Scientist: The target is a Rieske domain-containing protein from a Bacteroidota bacterium.

Target sequence: MNSRKNFINKKQVFPTDAIAKASSKPVFKFHSFIVIGTIMSIAFSFSSCKKDKVYQDIPNVSVNLALQLSLPEFASLNSVGNSVEIAGGYKGILVYHRFQNDFVAFEQACPYDPVEPNSFVEKDASGVIGEDKNCGSKFGLTDGHVINGPATKPLKQYTTDYDAGSRTLYIFN

Starting nanobody, numbered sequentially: EVQLVESGGGLVQAGESLRLSCAASGSWLGGGSYGWYRQPPGKQREGVAAIRLWDKAFYAESVKGRFAISKANAKNTVYLQMNSLRPEDTAVYYCKVDNQIWGYWGQGTQVTVSS

Modelled complex:
Amino acid sequence: MNSRKNFINKKQVFPTDAIAKASSKPVFKFHSFIVIGTIMSIAFSFSSCKKDKVYQDIPNVSVNLALQLSLPEFASLNSVGNSVEIAGGYKGILVYHRFQNDFVAFEQACPYDPVEPNSFVEKDASGVIGEDKNCGSKFGLTDGHVINGPATKPLKQYTTDYDAGSRTLYIFN
Amino acid sequence: EVQLVESGGGLVQAGESLRLSCAASGSWLGGGSYGWYRQPPGKQREGVAAIRLWDKAFYAESVKGRFAISKANAKNTVYLQMNSLRPEDTAVYYCKVDNQIWGYWGQGTQVTVSS
Repeated sequence: MNSRKNFINKKQVFPTDAIAKASSKPVFKFHSFIVIGTIMSIAFSFSSCKKDKVYQDIPNVSVNLALQLSLPEFASLNSVGNSVEIAGGYKGILVYHRFQNDFVAFEQACPYDPVEPNSFVEKDASGVIGEDKNCGSKFGLTDGHVINGPATKPLKQYTTDYDAGSRTLYIFN
Repeated sequence: EVQLVESGGGLVQAGESLRLSCAASGSWLGGGSYGWYRQPPGKQREGVAAIRLWDKAFYAESVKGRFAISKANAKNTVYLQMNSLRPEDTAVYYCKVDNQIWGYWGQGTQVTVSS
């Protein structure tokens, strides 16, 4: 029977404070001096910088790794819902402990802009979302599905095989 | 809290070299990635180079072979060596340092390359 409670421990989603910025607006209304941050809604000023990299392929790199999960550097990975970054693949591998004895390994190149030098998919503050802070794409770490664009393809995955007896996680393609 | 202090910008002649430095405070350098961006006059900010914790580096095509990113973990510092500078490399250069949770930007340093 799955340890469903361990999943739910990850409900510490967002103290939800992203909106706090908007709360300062009332003060600005006072003067029709309109530096108005409303223009801050200008967050969409990227329309002219559309990057047409949706069709670039992630370079293929051989992956053949064995992680001994009893080692201290992987201690955080022993808890369901946690992840670690490791060297490997093209831009690195994000390994996520998805369910009891079940791990998934993602290529950290963003499928939208894989060759951009500063583009990496890393876990966000929630720990259950992968984010490319360069383009803004977000992905669910259970399976790599797109939550937010501009990416339209899910994260590239590597094959995993976990041997619970030896506590060894194999990652390969 | 992480603070970033960039230095090393300035005015140089085409063909010369500069080395930019970005010193990070705190215990930040234990994870994530380190990068340089630039914003040329009148243009959008663009990525220049990035380096992963295990020292693998990535470069924009326009700077490959001329620029080199490196880091000194003992100094919490990331460098950008810029060789064979061209007028089109003129820009404000920004350091960005990401840990596993938060990203931080430097305030920028101007690089001007005269012909």

Colleague: All structures and effects here are computed predictions, with no experimental confirmation.

Scientist: Does Trp54→Met + Phe58→Tyr, in the binder's CDR2, damage the interface?

Colleague: Yes, predicted binding suffers. Trp54 lies against the target's Ile86, Ala87 and Gly92, whereas methionine only grazes Ala87. Tyrosine keeps Phe58's contacts with target Lys91, Pro117 and Phe120 but loses Tyr90. The binder also shifts, trading hydrogen bonds elsewhere. Thinner packing may be the cost, though neither mutation can be blamed separately.

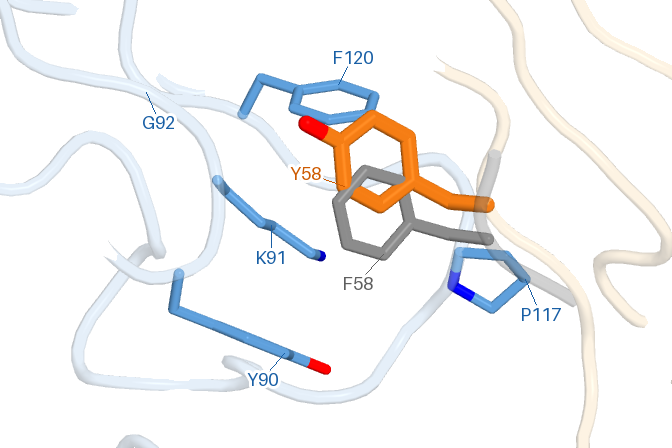
Phe58→Tyr near Tyr90, Lys91, Pro117 and Phe120, with the old side chain gray, the new one orange and target residues blue. Throughout, dashed lines are the polar contacts of just the one model drawn; only those that persist from model to model count as bonds in the text.

Scientist: Is binding stronger or weaker with Phe58→Met alone?

Colleague: Much weaker, by prediction, with no reliable bound structure. The original ring sits among the target's Tyr90, Lys91, Pro117 and Phe120. Methionine is hydrophobic too, but presumably cannot replace that flat, rigid surface.

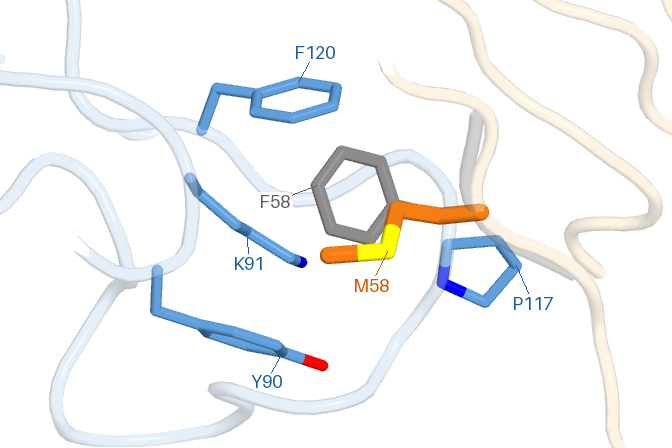
Phe58→Met, overlaid on the earlier pose, beside target Tyr90, Lys91, Pro117 and Phe120.

Scientist: Is Gly35→Gln, in CDR1, a neutral change?

Colleague: Yes, it is predicted to be about neutral. Glycine hardly reaches the target's Asn118, while glutamine rests against it and forms a hydrogen bond. The binder's Trp36 backbone bonds to it too as the pose adjusts. New polar contacts may only repay the cost of displacing water. The starting design remains the current lead.

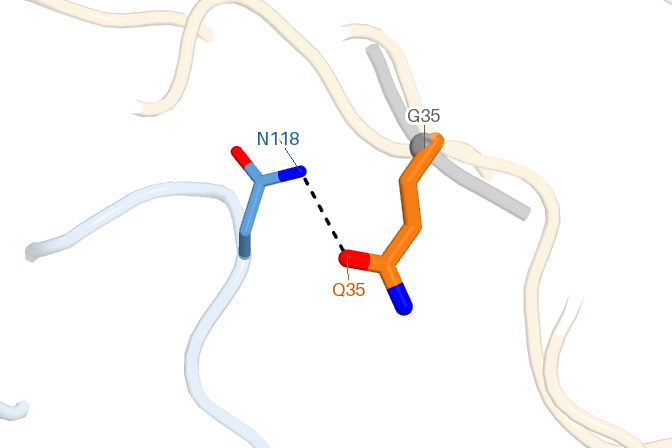
Gly35→Gln beside target Asn118.

Scientist: Is the Trp54→Leu mutant a worse binder than the current lead?

Colleague: Yes, it is predicted to be far worse, and its placement on the target becomes uncertain. Leucine keeps the hydrophobic character, so that property alone seems insufficient where tryptophan's broad ring covers target Ile86, Ala87 and Gly92.

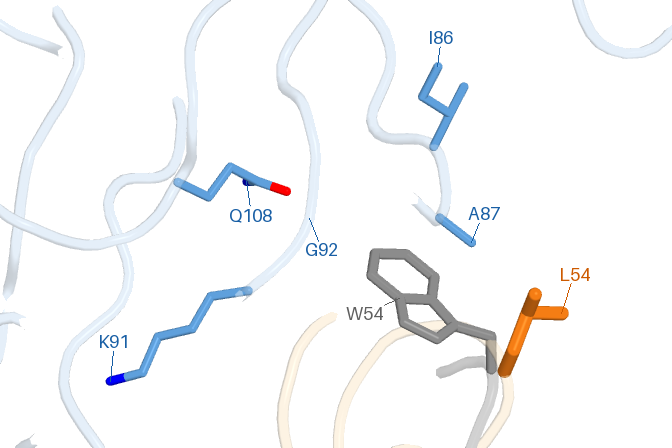
Trp54→Leu, overlaid on the earlier pose, near target Ile86, Ala87 and Gly92.

Scientist: Would Asn99→Asp, in CDR3, harm the interface?

Colleague: No, it likely benefits binding, and this mutant becomes the current lead. Asparagine only brushes the target's Glu122 and Lys133, and aspartate makes no lasting contact. The binder moves, and its Ile101 loses a backbone hydrogen bond to Lys133. These contacts don't explain the gain.

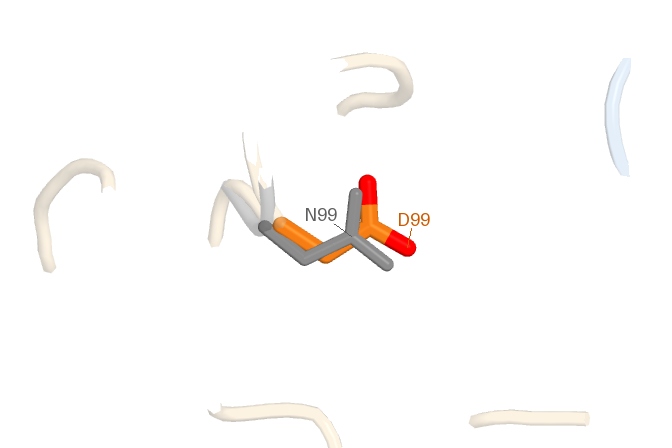
Asn99→Asp, with the old binder overlaid on the new pose and no target residue close enough to draw.

Scientist: Which describes binding with Ala50→Tyr in CDR2, stronger or weaker?

Colleague: Far weaker in the prediction, which finds no convincing way to dock it. Alanine's methyl group tucks against the target's Asn118 and Phe120. A tyrosine ring probably needs more room than that spot offers.

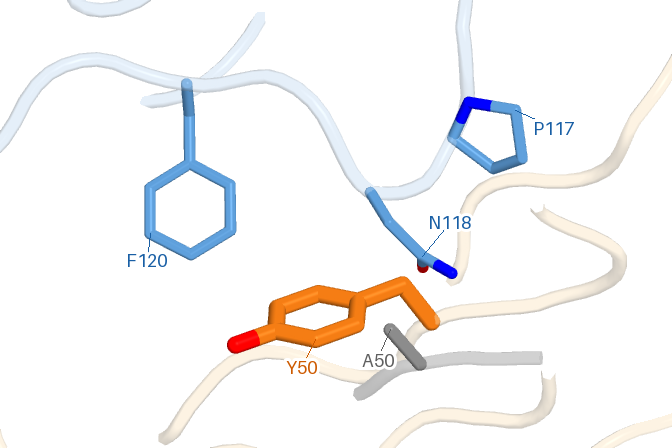
Ala50→Tyr beside target Pro117, Asn118 and Phe120.

Scientist: Does Tyr59→Trp, also in CDR2, leave binding unchanged?

Colleague: Yes, the predicted effect is roughly neutral, despite a shift in pose. Either ring only skims the target's Pro117, so the larger one apparently finds nothing more to grip. It isn't carried forward.

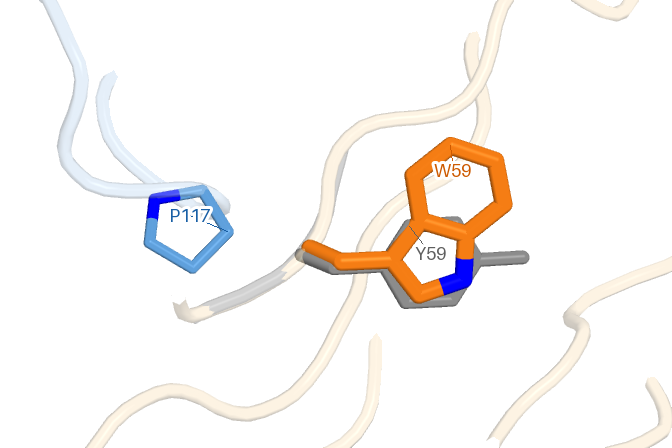
Tyr59→Trp beside target Pro117.

Scientist: Does Phe58→Ser bind less well than the current lead?

Colleague: Yes, far less well as modelled, and no dependable complex emerges. A small, polar serine would leave bare the target surface that phenylalanine covers, from Tyr90 and Lys91 across to Pro117 and Phe120.

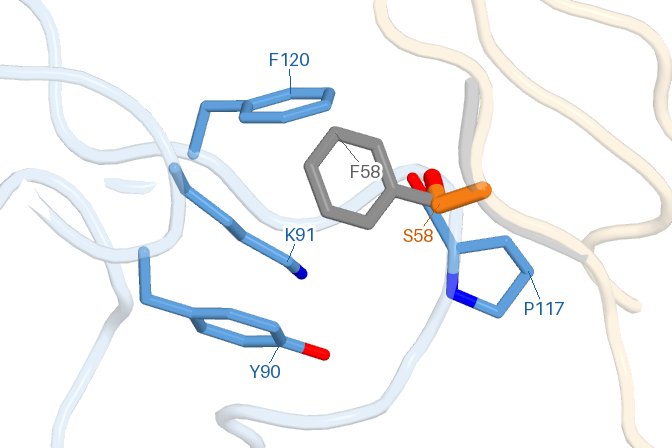
Phe58→Ser, overlaid on the earlier pose, near target Tyr90, Lys91, Pro117 and Phe120.

Scientist: Does Ala50→Ser + Phe58→Ser damage the interface?

Colleague: Yes, predicted binding suffers badly, again without a trustworthy pose. Both original side chains touch the target's Phe120, and both become polar. Since Phe58→Ser is so damaging alone, this says little about serine at position 50.

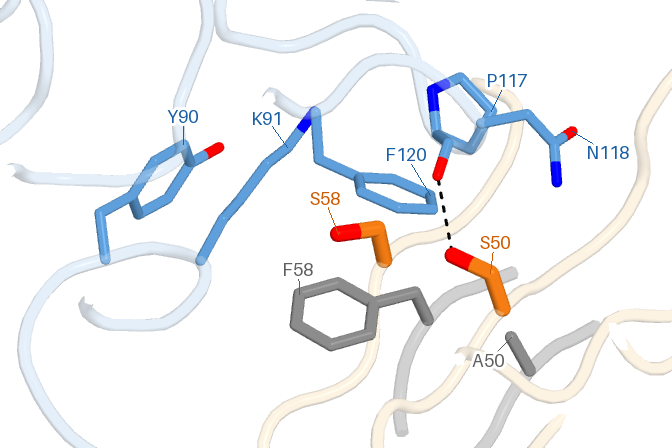
Ala50→Ser + Phe58→Ser near target Tyr90, Lys91, Pro117, Asn118 and Phe120.

Scientist: Stronger or weaker for Ile101→Trp + Tyr104→Lys, both in CDR3?

Colleague: Stronger, by prediction, so both join Asp99 in the current lead. Tryptophan rests on the target's Ala125, as isoleucine does, and neither residue at 104 makes a stable contact. The binder settles differently: its Asp99 backbone bonds to target Lys133, and its Gln100 lies against target Asp124 and bonds to that residue's backbone. A better-seated loop may be the reason, but the credit can't be divided between the mutations.

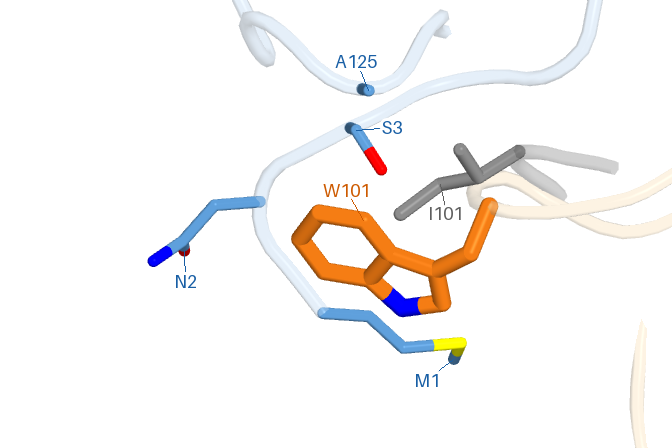
Ile101→Trp, with the old binder overlaid on the new pose, near target Met1, Asn2, Ser3 and Ala125.

Scientist: Is the reversal Asp99→Asn neutral for binding?

Colleague: No, it is predicted to be beneficial, and the current lead now takes asparagine back. The pose shifts, but either residue bonds to the target's Lys133 through its backbone, so the contacts offer no explanation. The preference here may depend on the surrounding loop, which now carries Trp101 and Lys104.

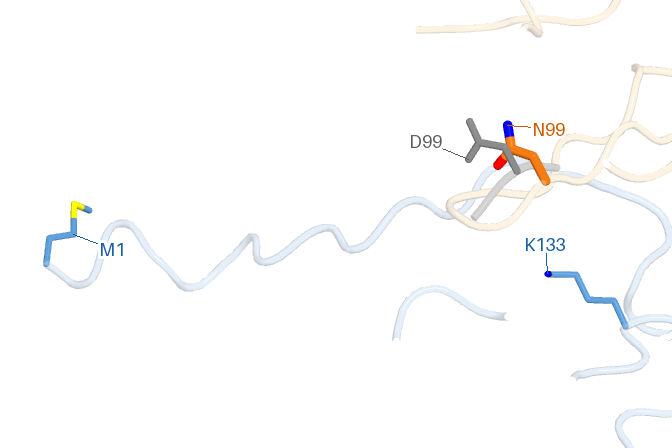
Asp99→Asn near target Met1 and Lys133.

Scientist: Is Phe58→Asn worse at binding than the current lead?

Colleague: Yes, far worse in the model. Asparagine still touches the target's Pro117 and Phe120 but gives up Tyr90 and Lys91. The binder moves, and its Ser33 loses the hydrogen bonds it makes to target Glu122 in the current lead. The full ring seems to help hold the wider interface in place.

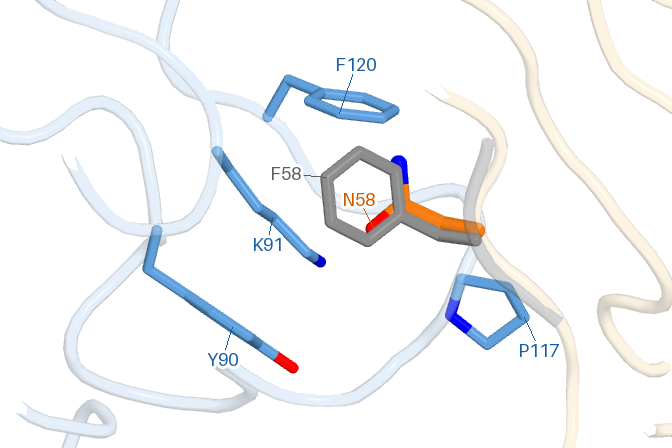
Phe58→Asn beside target Tyr90, Lys91, Pro117 and Phe120.

Scientist: Would Trp54→Asp + Phe58→Ser hurt the interface?

Colleague: Yes, binding likely suffers severely, and the complex can't be modelled with confidence. Both aromatic side chains are gone. In the current lead Trp54 also touches the target's Glu85, which could repel an aspartate. Still, Phe58→Ser might account for the whole loss.

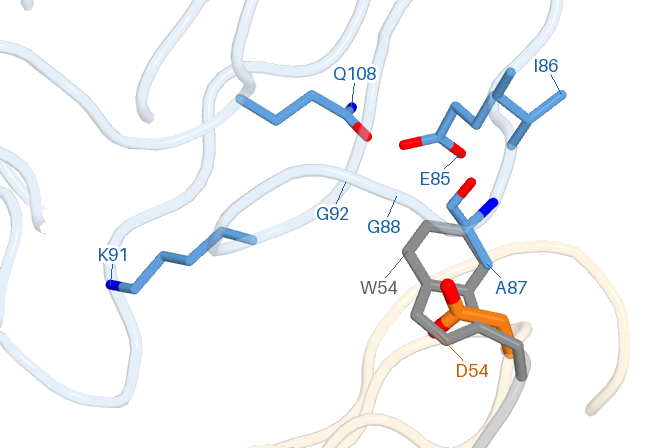
Trp54→Asp, overlaid on the earlier pose, near target Glu85, Ile86, Ala87 and Gly92.

Scientist: Does Ala50→Gln + Asp98→Glu make binding stronger or weaker?

Colleague: Much weaker, as predicted, with no clear binding position. Glutamine may crowd the target's Asn118 and Phe120, as tyrosine presumably does. In CDR3, Asp98 lies against target Lys133, and glutamate keeps its charge but extends it farther. Either mutation could be responsible.

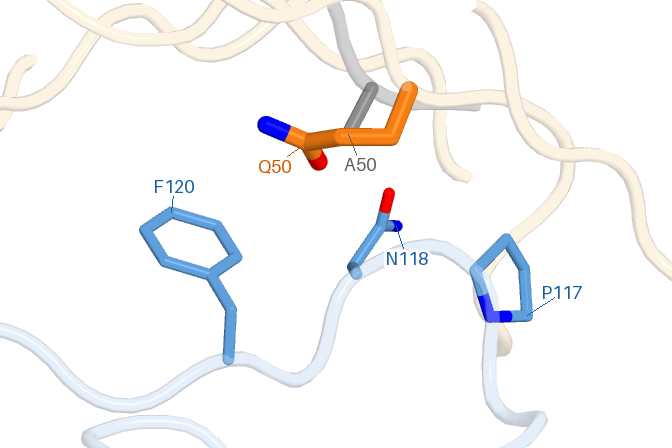
Ala50→Gln beside target Pro117, Asn118 and Phe120.

Scientist: Is Asp98→Ala on its own neutral?

Colleague: No, it is predicted to be highly detrimental. Alanine touches the target's Phe120 instead of Lys133. As the binder shifts, its Ser33 loses its hydrogen bonds to target Glu122, and its framework Val48 loses a backbone bond to target Asn118. Aspartate may help position the binder, perhaps aided by the lysine's opposite charge.

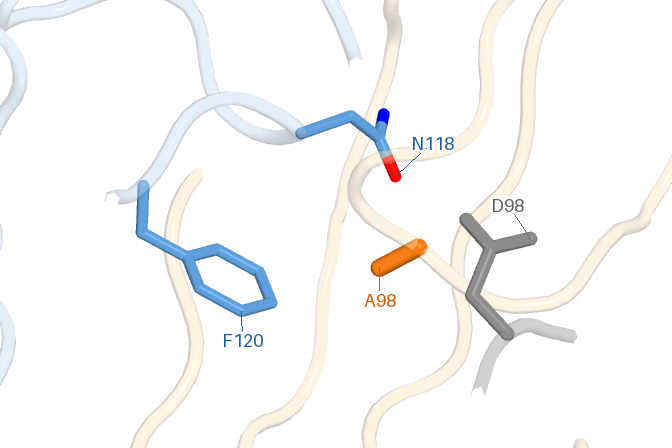
Asp98→Ala, with the old binder overlaid on the new pose, near target Asn118 and Phe120.

Scientist: Does Phe58→Lys fall below the current lead?

Colleague: Yes, far below in predicted binding, and no credible arrangement is found. Lysine offers no ring to the target's Tyr90, Pro117 and Phe120, and it would bring a positive charge close to target Lys91.

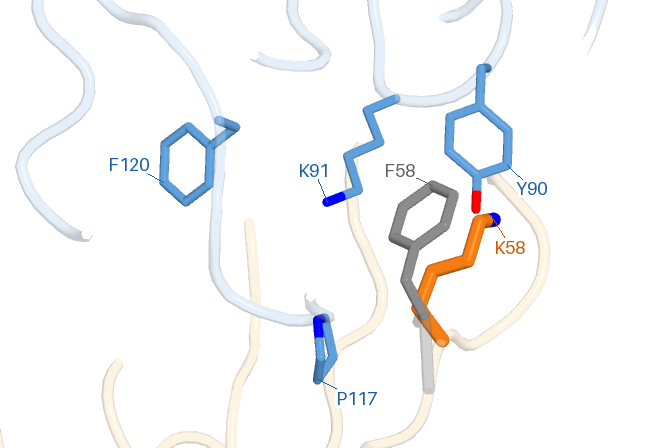
Phe58→Lys beside target Tyr90, Lys91, Pro117 and Phe120.

Scientist: Does Trp54→Gly damage the interface?

Colleague: Yes, binding likely suffers. Glycine keeps none of tryptophan's contacts with target Glu85, Ile86, Ala87 and Gly92. The binder shifts so that its Leu53 meets Glu85, perhaps compensating a little, while its Ser33 loses the backbone bond to target Glu122. The drop is smaller than leucine's in the starting design, so side-chain size alone doesn't explain this position.

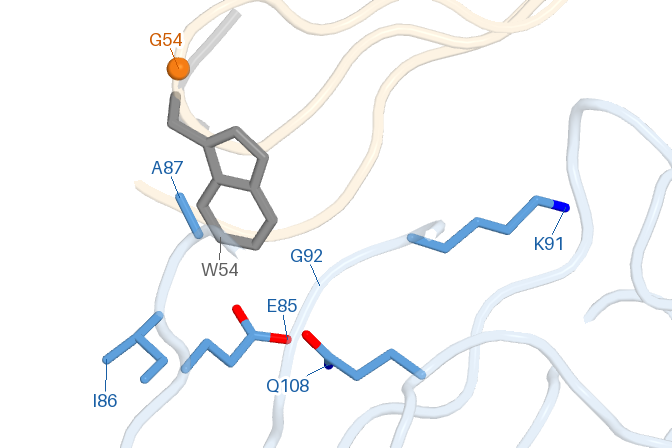
Trp54→Gly near target Glu85, Ile86, Ala87 and Gly92.

Scientist: And Ser33→Arg, in CDR1: stronger or weaker?

Colleague: Weaker, according to the prediction. Serine touches the target's Phe120 and hydrogen-bonds to target Glu122 through both backbone and side chain. Arginine keeps the Phe120 contact but swaps those bonds for a salt bridge. The binder's Arg52 already pairs with Glu122, so another positive charge may be worth less than serine's close fit.

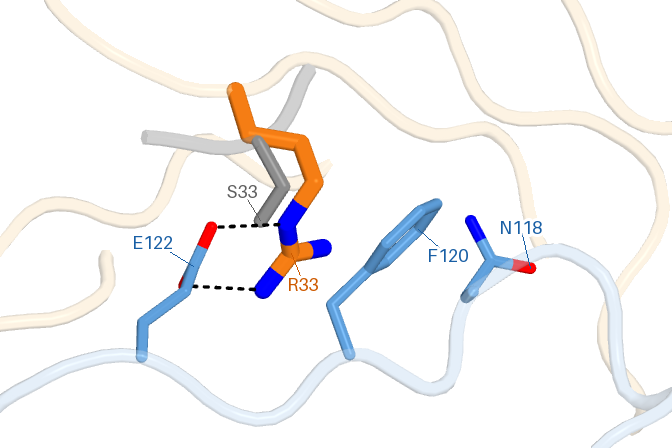
Ser33→Arg beside target Asn118, Phe120 and Glu122.

Scientist: Which design comes out best overall?

Colleague: The starting nanobody with Ile101→Trp + Tyr104→Lys, and with position 99 back to asparagine. Its predicted binding is far better than the start's, and its interface is modelled with confidence.

Final sequence: EVQLVESGGGLVQAGESLRLSCAASGSWLGGGSYGWYRQPPGKQREGVAAIRLWDKAFYAESVKGRFAISKANAKNTVYLQMNSLRPEDTAVYYCKVDNQWWGKWGQGTQVTVSS

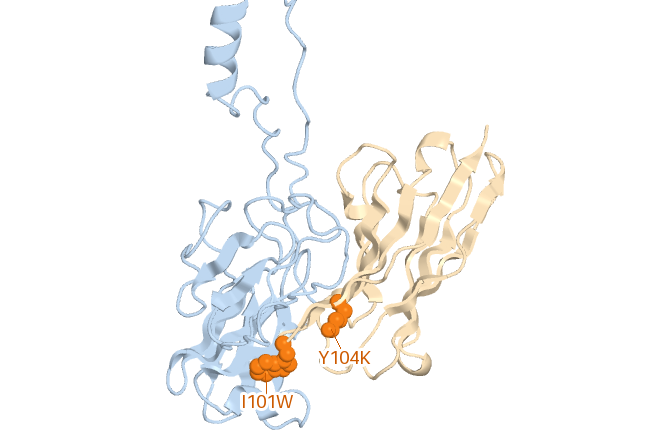
The final complex, with the target pale blue, the binder pale orange and side chains that differ from the start as orange spheres.

Scientist: So what does this target want from a binder?

Colleague: The predictions favor aromatic anchors in CDR2: Phe58 against the target's Tyr90, Lys91, Pro117 and Phe120, and Trp54 over target Glu85 to Ala87 and Gly92. Binder position 50 appears to need something small, like alanine, beside target Asn118 and Phe120.

Around that core, they favor the binder's short, polar Ser33 at target Glu122 and its Asp98 beside target Lys133. The binder's Arg52 forms salt bridges with target Glu85 and Glu122, its Lys56 bonds to the target's Tyr90 backbone, and its framework Tyr37, Val48 and Ala49 engage target Asn118, although none of these is tested by mutation.

The predicted gains come from CDR3, where Trp101 with Lys104 accompanies a loop seated along target Lys123 to Ala125 and Lys133, and the better residue at 99 depends on context. The predictions argue against nonaromatic replacements at 54 or 58, bulk at 50, alanine at 98 and arginine at 33, and they show no benefit from glutamine at 35 or tryptophan at 59.